# Fitting a minibinder to a helical surface of A7UA95

A protein surface that mixes aromatic rings, aliphatic side chains and polar groups poses a double problem. A binder must cover the nonpolar parts without crowding them, while leaving each polar group either a partner or access to water. Here an 86-residue minibinder meets such a surface on the helices of the protein with UniProt accession A7UA95.

Target sequence: ASLSLLSISDLVPDLQFIFFWMSNAIEILYFIQQKSPAYMQTIELMDDKAGSKESLLSATISANEEAMTILEEVIMYTFQQCVYYITKTLYVVLPGLLDCNPFGTEPSSEQCRRAAGVCVCAVCVMPEAVRRVVSVFQTTSDLLQQYQVHSEIQSQMFAYLFFFTNVSLFNQLIDKGPARGWFQRSRVLQIQASVKILLDWAKGAGHNHLAQKFFAKFCSTVTILASPPQQLSQMSWKALCAEHPSLKPVQLHRILTQYQLMAELGPLPIWQPSSEDEAYIYRTVDLLESFENH

Starting binder: SDEALRMALDAMRMIEEAQRLAEQGNHEEAIRLLLEAAEIAARSGDPYLIAKVALTAIVIALQTGDEDVIRRAEEVLRRAKELMRS

Predicted structure:
Amino acid sequence: ASLSLLSISDLVPDLQFIFFWMSNAIEILYFIQQKSPAYMQTIELMDDKAGSKESLLSATISANEEAMTILEEVIMYTFQQCVYYITKTLYVVLPGLLDCNPFGTEPSSEQCRRAAGVCVCAVCVMPEAVRRVVSVFQTTSDLLQQYQVHSEIQSQMFAYLFFFTNVSLFNQLIDKGPARGWFQRSRVLQIQASVKILLDWAKGAGHNHLAQKFFAKFCSTVTILASPPQQLSQMSWKALCAEHPSLKPVQLHRILTQYQLMAELGPLPIWQPSSEDEAYIYRTVDLLESFENH
Amino acid sequence: SDEALRMALDAMRMIEEAQRLAEQGNHEEAIRLLLEAAEIAARSGDPYLIAKVALTAIVIALQTGDEDVIRRAEEVLRRAKELMRS
């Protein structure tokens, strides 16, 4: 099947089904938590003339453990299924953020072109590639609210979606960026503008802290690449590491190498890695991030 | 007391049999047994048994592709939630 046919709207019925059963499982969890202390106290206060108190207590503890095991498995399974459907769509739509031009749309493109990377005048139109990504996040938010999913579960889901977005965009940029011209300054400014639209959505939706935490590596990368040469060339390796702690030394080294090529800068002594970081860079050959999360 | 323990043990056996039937693919009979188990579990006073009935129905609904089975599982869940509130 064609991956280009995936859209979040096609998956809404499957997500609605899963969210319905997930929300009911969560309701049962709260029932158990609310009733458990009183029931256990009732057993403790029993007059144990026939010795059945110990048997009932043992059976009750066993039943509680089994119920909690089933509940945990159901919540985990349904969460994983929701994430699976949502990230299938994200995987398809996210690369478009790296190729779109948020400045070059009708009829405001003349003003945005002159402003050289500004933009968000009232007449600018969100590019379709960005709209498709924002639509995934917005639809997810709408469904979670529709089914009244607990806020802790919502936070965990968006944390993972920002993490997935971070890993997907970072890996694509590092892997394909040289061949696709994505390190050219005009493209980086376009990418930065597209990312800002998603970050503005996250702020308006109340998820700014999750985006800042879990989308940090890609955002740091774009910030560095978008920096004017006069500003960036004044920052030492140590200062760059401190400002961008989400980047591994090998990743920062590669980003600065690409920046030097794009800006036609020769090697800068101030960007020489520390001896400790240099040893790490030689030892570490894998620049890409894993989608695995603990 | 002794009667509550007997009801709890009866409900446990019925829930375990329903789970076994569901693992074998016999979801229709599993659901029928869960409806019966819900009433006995409620009378036992053990909230964990009512919760297990509801959770087993949820598991069946997530595993089946049969719309009739899903509808019946939803009925079990609805009844269990009613009993939880009483």

Every structure and every effect on binding described here comes from computation rather than experiment.

The starting binder engages the target mainly through helices 3 and 4. Each variant is built on, and compared with, the best design so far, called the working design. All substitutions are in the binder.

## 1. Positions 50 and 55

Changing I to L at position 50 and L to I at position 55 is predicted to be beneficial. Both lie in helix 3, but position 50 has no stable target contact with either side chain. Binder L55 touches target I28, A67, I70 and L71, and I55 keeps all but I28. Elsewhere, binder L62 gains target F17, while the salt bridge from binder K52 to target E66 is among the losses.

Isoleucine branches nearer the backbone and may suit this aliphatic patch, although neither substitution is tested alone. Both enter the working design.

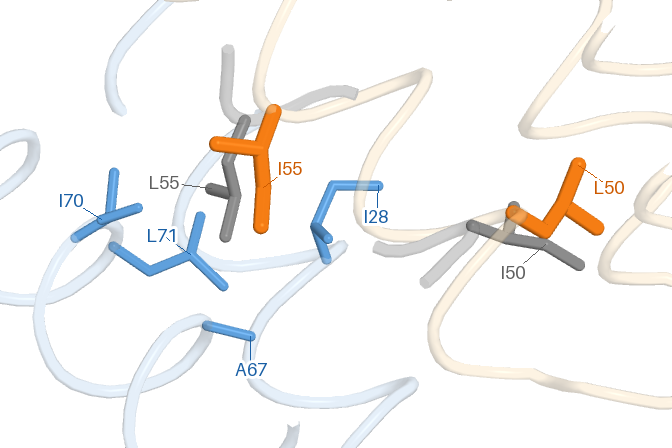
Binder L to I at position 55 and I to L at position 50, with old side chains gray, new ones orange, and target I28, A67, I70 and L71 blue. Only one of the repeated predictions is pictured each time, with dashes for its possible hydrogen bonds; a bond that most other predictions lack is treated as absent in the text.

## 2. Positions 61 and 70

The pairing of A to I at position 61 with I to W at position 70 is predicted to be strongly deleterious. In helix 3, binder I61 keeps alanine's contact with target W21 and adds F17. In helix 4, binder W70 meets target F17 as isoleucine does. However, binder L62 loses both of these rings, and binder I58 loses target A25. The added bulk plausibly displaces neighbors that already fit, and the variant is dropped.

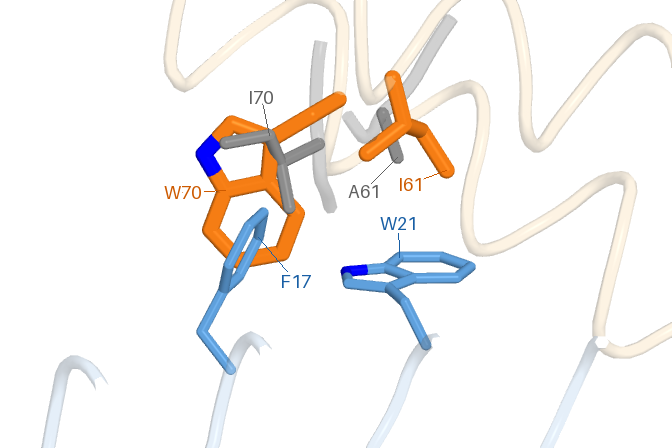
Binder A to I at position 61 and I to W at position 70, beside target F17 and W21.

## 3. Position 46

D to E at position 46 is predicted to be neutral. This binder loop residue rests against target Y39, and the longer glutamate adds a hydrogen bond to it. Such a bond may do little more than replace one with water. The working design keeps D46.

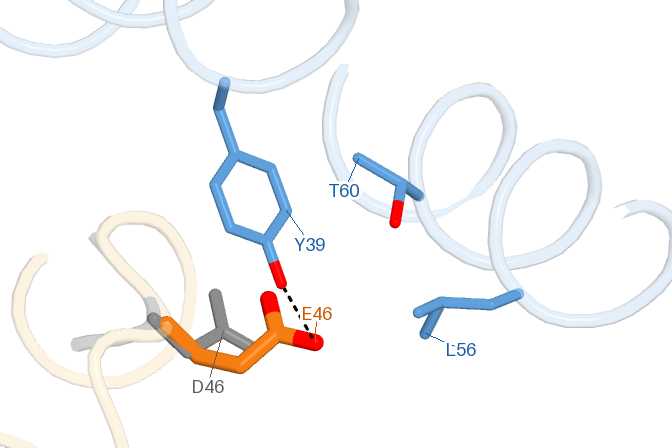
Binder D to E at position 46, with target Y39, L56 and T60.

## 4. Positions 38, 59 and 64

This variant combines A to V at position 38, V to I at position 59 and T to K at position 64, with a neutral predicted effect. Binder position 38, in helix 2, makes no lasting target contact. In helix 3, position 59 only grazes target I70 and V74 with either residue. Binder K64 reaches target F17, which threonine does not, but binder L62 loses that ring, so the changes may offset each other. None is retained here.

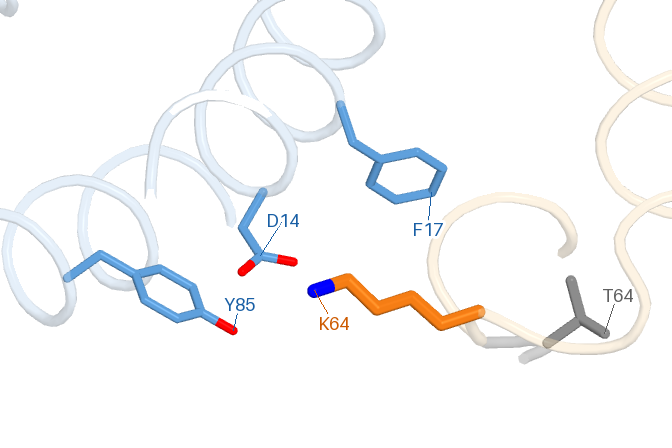
Binder T to K at position 64, with target D14, F17 and Y85.

## 5. Position 51

On its own, A to V at position 51 is predicted to be neutral. In helix 3, binder A51 touches target I32, and valine extends this to I28 and F31. Meanwhile, binder P47 loses target F31 and K35, and binder D46 loses target Y39. The extra methyl groups seem to redistribute packing more than improve it, and the working design stays unchanged.

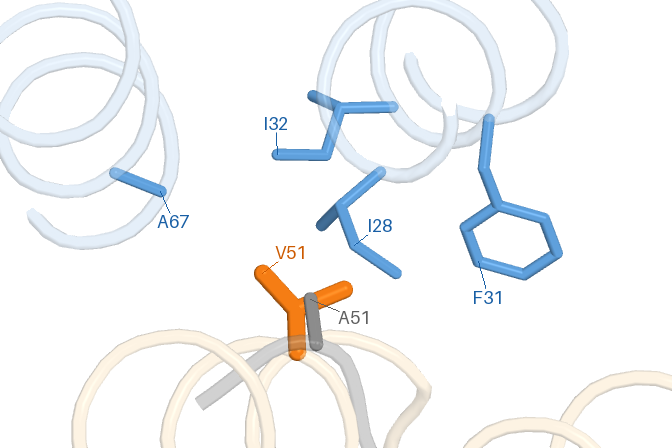
Binder A to V at position 51, among target I28, F31, I32 and A67.

## 6. Positions 38 and 51

Together, A to V at position 38 and A to V at position 51 are predicted to be slightly beneficial. Binder V51 again adds target I28 and F31, with the same losses at binder D46 and P47. Binder V38 still has no steady partner on the target.

Each substitution has appeared in a neutral variant, and the contacts do not explain the pair's small advantage. Both are carried forward.

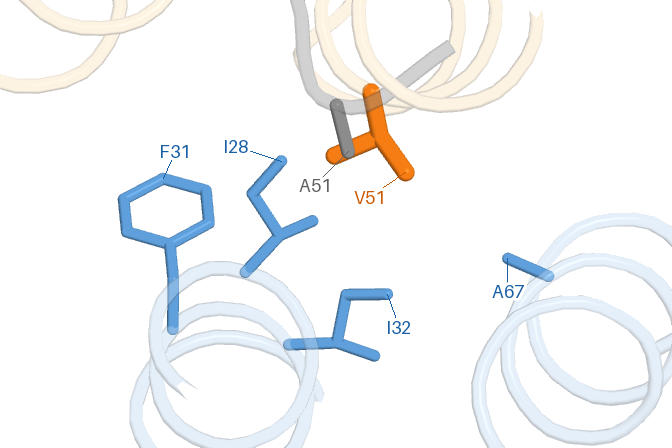
Binder A to V at position 51, shown with target I28, F31, I32 and A67.

## 7. Positions 5, 56 and 85

The prediction is neutral for L to E at position 5, T to Y at position 56 and R to Y at position 85. Binder position 5, in helix 1, has no stable target contact either way, and Y56 in helix 3 merely brushes target E66. In helix 4, binder R85 forms a salt bridge with target E27, whereas tyrosine hydrogen-bonds to it and lies against both E27 and F31. Trading a charge pair for ring packing may be roughly even. The variant is set aside.

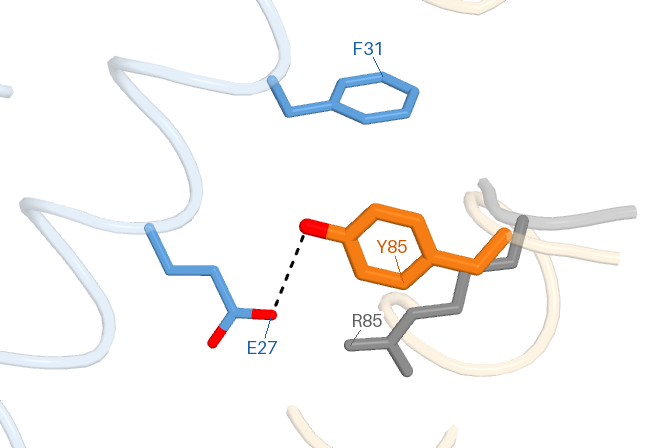
Binder R to Y at position 85, next to target E27 and F31.

## 8. Positions 5, 12 and 60

Substituting L to E at position 5, M to K at position 12 and I to L at position 60 is predicted to be neutral. These binder positions, in helices 1 and 3, make no persistent target contact before or after, which probably explains why even new charges matter little. The substitutions are not kept.

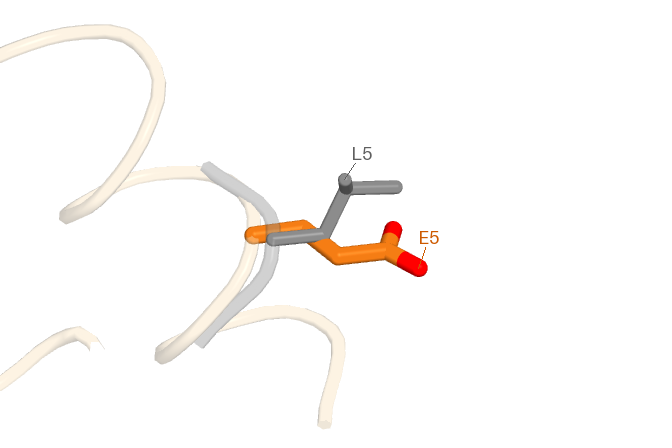
Binder L to E at position 5, with no target residue near enough to draw.

## 9. Positions 51, 81 and 84

A variant with V to L at position 51, K to N at position 81 and M to I at position 84 is predicted to be strongly deleterious. In the working design, binder V51 contacts target I28, F31 and I32. On helix 4, binder M84 touches target F31, while binder K81 hydrogen-bonds to target N24 and forms a salt bridge with E27.

The variant cannot be placed reliably on the target, so its contacts are unknown. Asparagine lacks lysine's reach and charge, and leucine might crowd position 51, but no single cause is isolated. The working design stands.

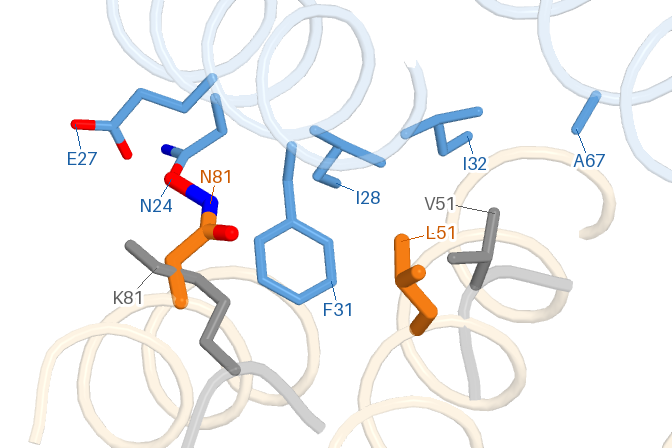
Binder V to L at position 51 and K to N at position 81, with target N24, E27, I28, F31, I32 and A67.

## 10. Positions 7 and 59

M to I at position 7 with V to I at position 59 is predicted to be neutral. Neither residue at binder position 7, in helix 1, engages the target steadily. Binder I59, like valine, only skims target I70 and V74, so its extra carbon apparently buries little surface. Neither substitution is adopted.

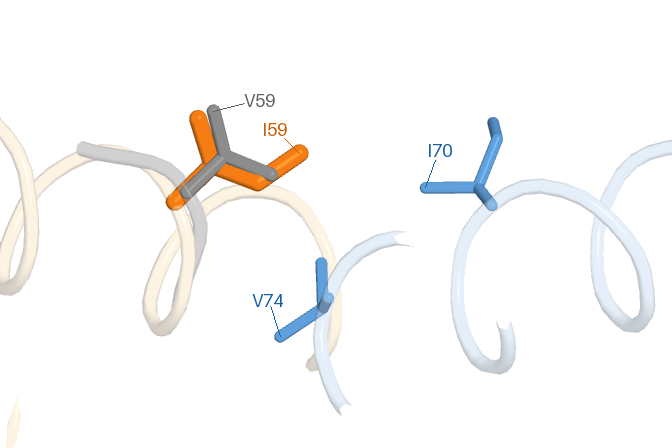
Binder V to I at position 59, near target I70 and V74.

## 11. Positions 13 and 85

Changing R to E at position 13 and R to Y at position 85 gives a neutral prediction. The charge reversal in helix 1 involves no steady target contact. Binder Y85 again replaces the salt bridge to target E27 with a hydrogen bond and packing against E27 and F31. Binder D46 regains target Y39, while binder Y48 loses target A63. The exchanges appear to balance, and the working design is unchanged.

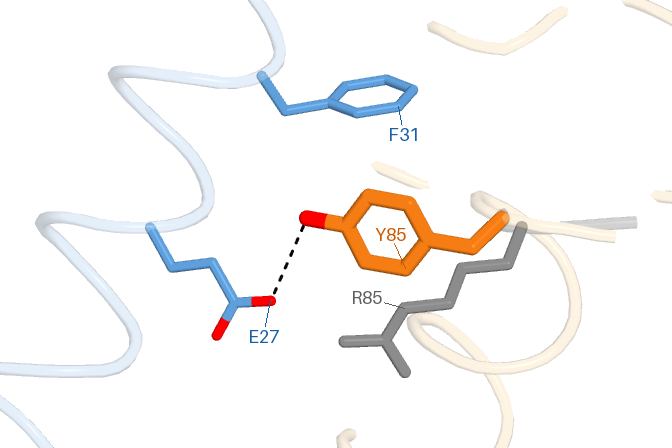
Binder R to Y at position 85, with target E27 and F31.

## 12. Positions 6, 59, 84 and 85

Combining R to E at position 6, V to I at position 59, M to L at position 84 and R to Y at position 85 is predicted to be slightly beneficial. Binder position 6, in helix 1, remains without a stable target contact. Binder I59 now settles against target V74, binder L84 preserves methionine's contact with target F31, and binder Y85 engages target E27 and F31 as before.

In return, binder V51 loses target F31 and I32, and binder Y48 loses its hydrogen bond to target S36. The new packing may narrowly outweigh these losses, but no substitution can take the credit alone. All four join the working design.

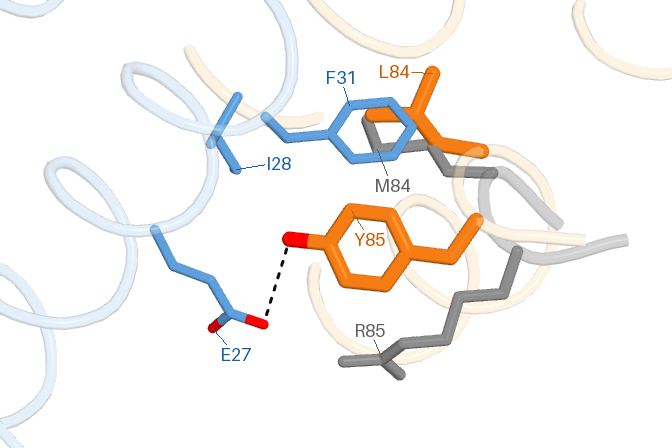
Binder R to Y at position 85 and M to L at position 84, with target E27, I28 and F31.

## 13. Positions 61, 62 and 70

For A to V at position 61, L to T at position 62 and I to L at position 70, the predicted effect is strongly deleterious. Binder V61 adds target F17 to its contact with W21, and binder L70 retains target F17. Binder L62 covers target W21 and T78, but the shorter, polar threonine holds neither.

Uncovering the tryptophan is a plausible cost. Crowding may also contribute, since variant 2 likewise enlarges binder position 61. These substitutions are discarded.

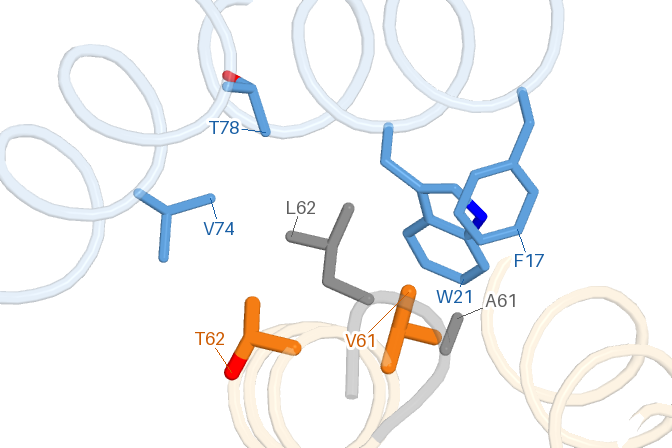
Binder A to V at position 61 and L to T at position 62, with target F17, W21, V74 and T78.

## 14. Positions 55 and 81

I to W at position 55 together with K to H at position 81 is predicted to be strongly deleterious. Binder W55 keeps target I70 and L71 but loses A67. Binder H81 still hydrogen-bonds to target N24 and touches E27, but the salt bridge disappears. Binder Y48 and Y85 also lose their hydrogen bonds to target N64 and E27, respectively.

The broad indole may fit the aliphatic patch poorly, and a mostly uncharged histidine is a weak substitute for lysine beside a carboxylate. Either could be responsible, and neither is kept.

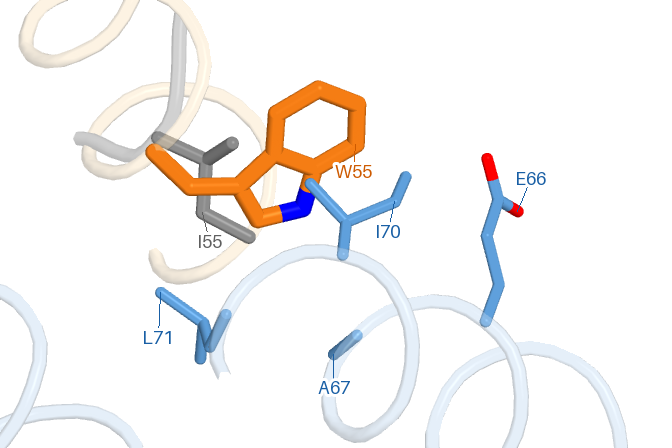
Binder I to W at position 55, with target E66, A67, I70 and L71.

## What this target wants from a binder

The best design overall is variant 12, which accumulates the substitutions of variants 1, 6 and 12. Its modelled interface is confident, and it is predicted to be far better than the starting binder.

Final sequence: SDEALEMALDAMRMIEEAQRLAEQGNHEEAIRLLLEAVEIAARSGDPYLLVKVAITAIIIALQTGDEDVIRRAEEVLRRAKELLYS

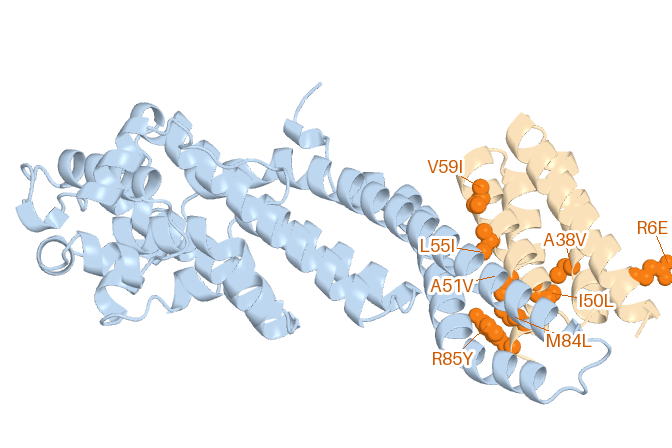
The final complex, with the target pale blue, the binder pale orange and side chains that differ from the start as orange spheres.

The predictions favor moderately sized aliphatic side chains along binder helix 3: V51 against target I28, I55 against target A67, I70 and L71, and I59 against target V74. Target W21 is surrounded by binder I58, A61, L62, A73, E74 and L77, while binder I70 covers target F17.

Where the target is more polar, the favored design combines packing with hydrogen bonds. Binder Y48, which is never varied, lies against target Y39, T60 and A63 and bonds to N64. Binder K81 offers a long, positively charged side chain to target N24 and E27. Binder L84 and Y85 share target F31, with the tyrosine also bonding to E27.

The predictions disfavor variants that add bulk at binder positions 61 and 70, put tryptophan at 55, shorten L62 to a polar residue or replace K81, although each warning comes from combined substitutions. Changes away from the interface generally appear to matter little, and an added contact does not by itself bring a predicted gain.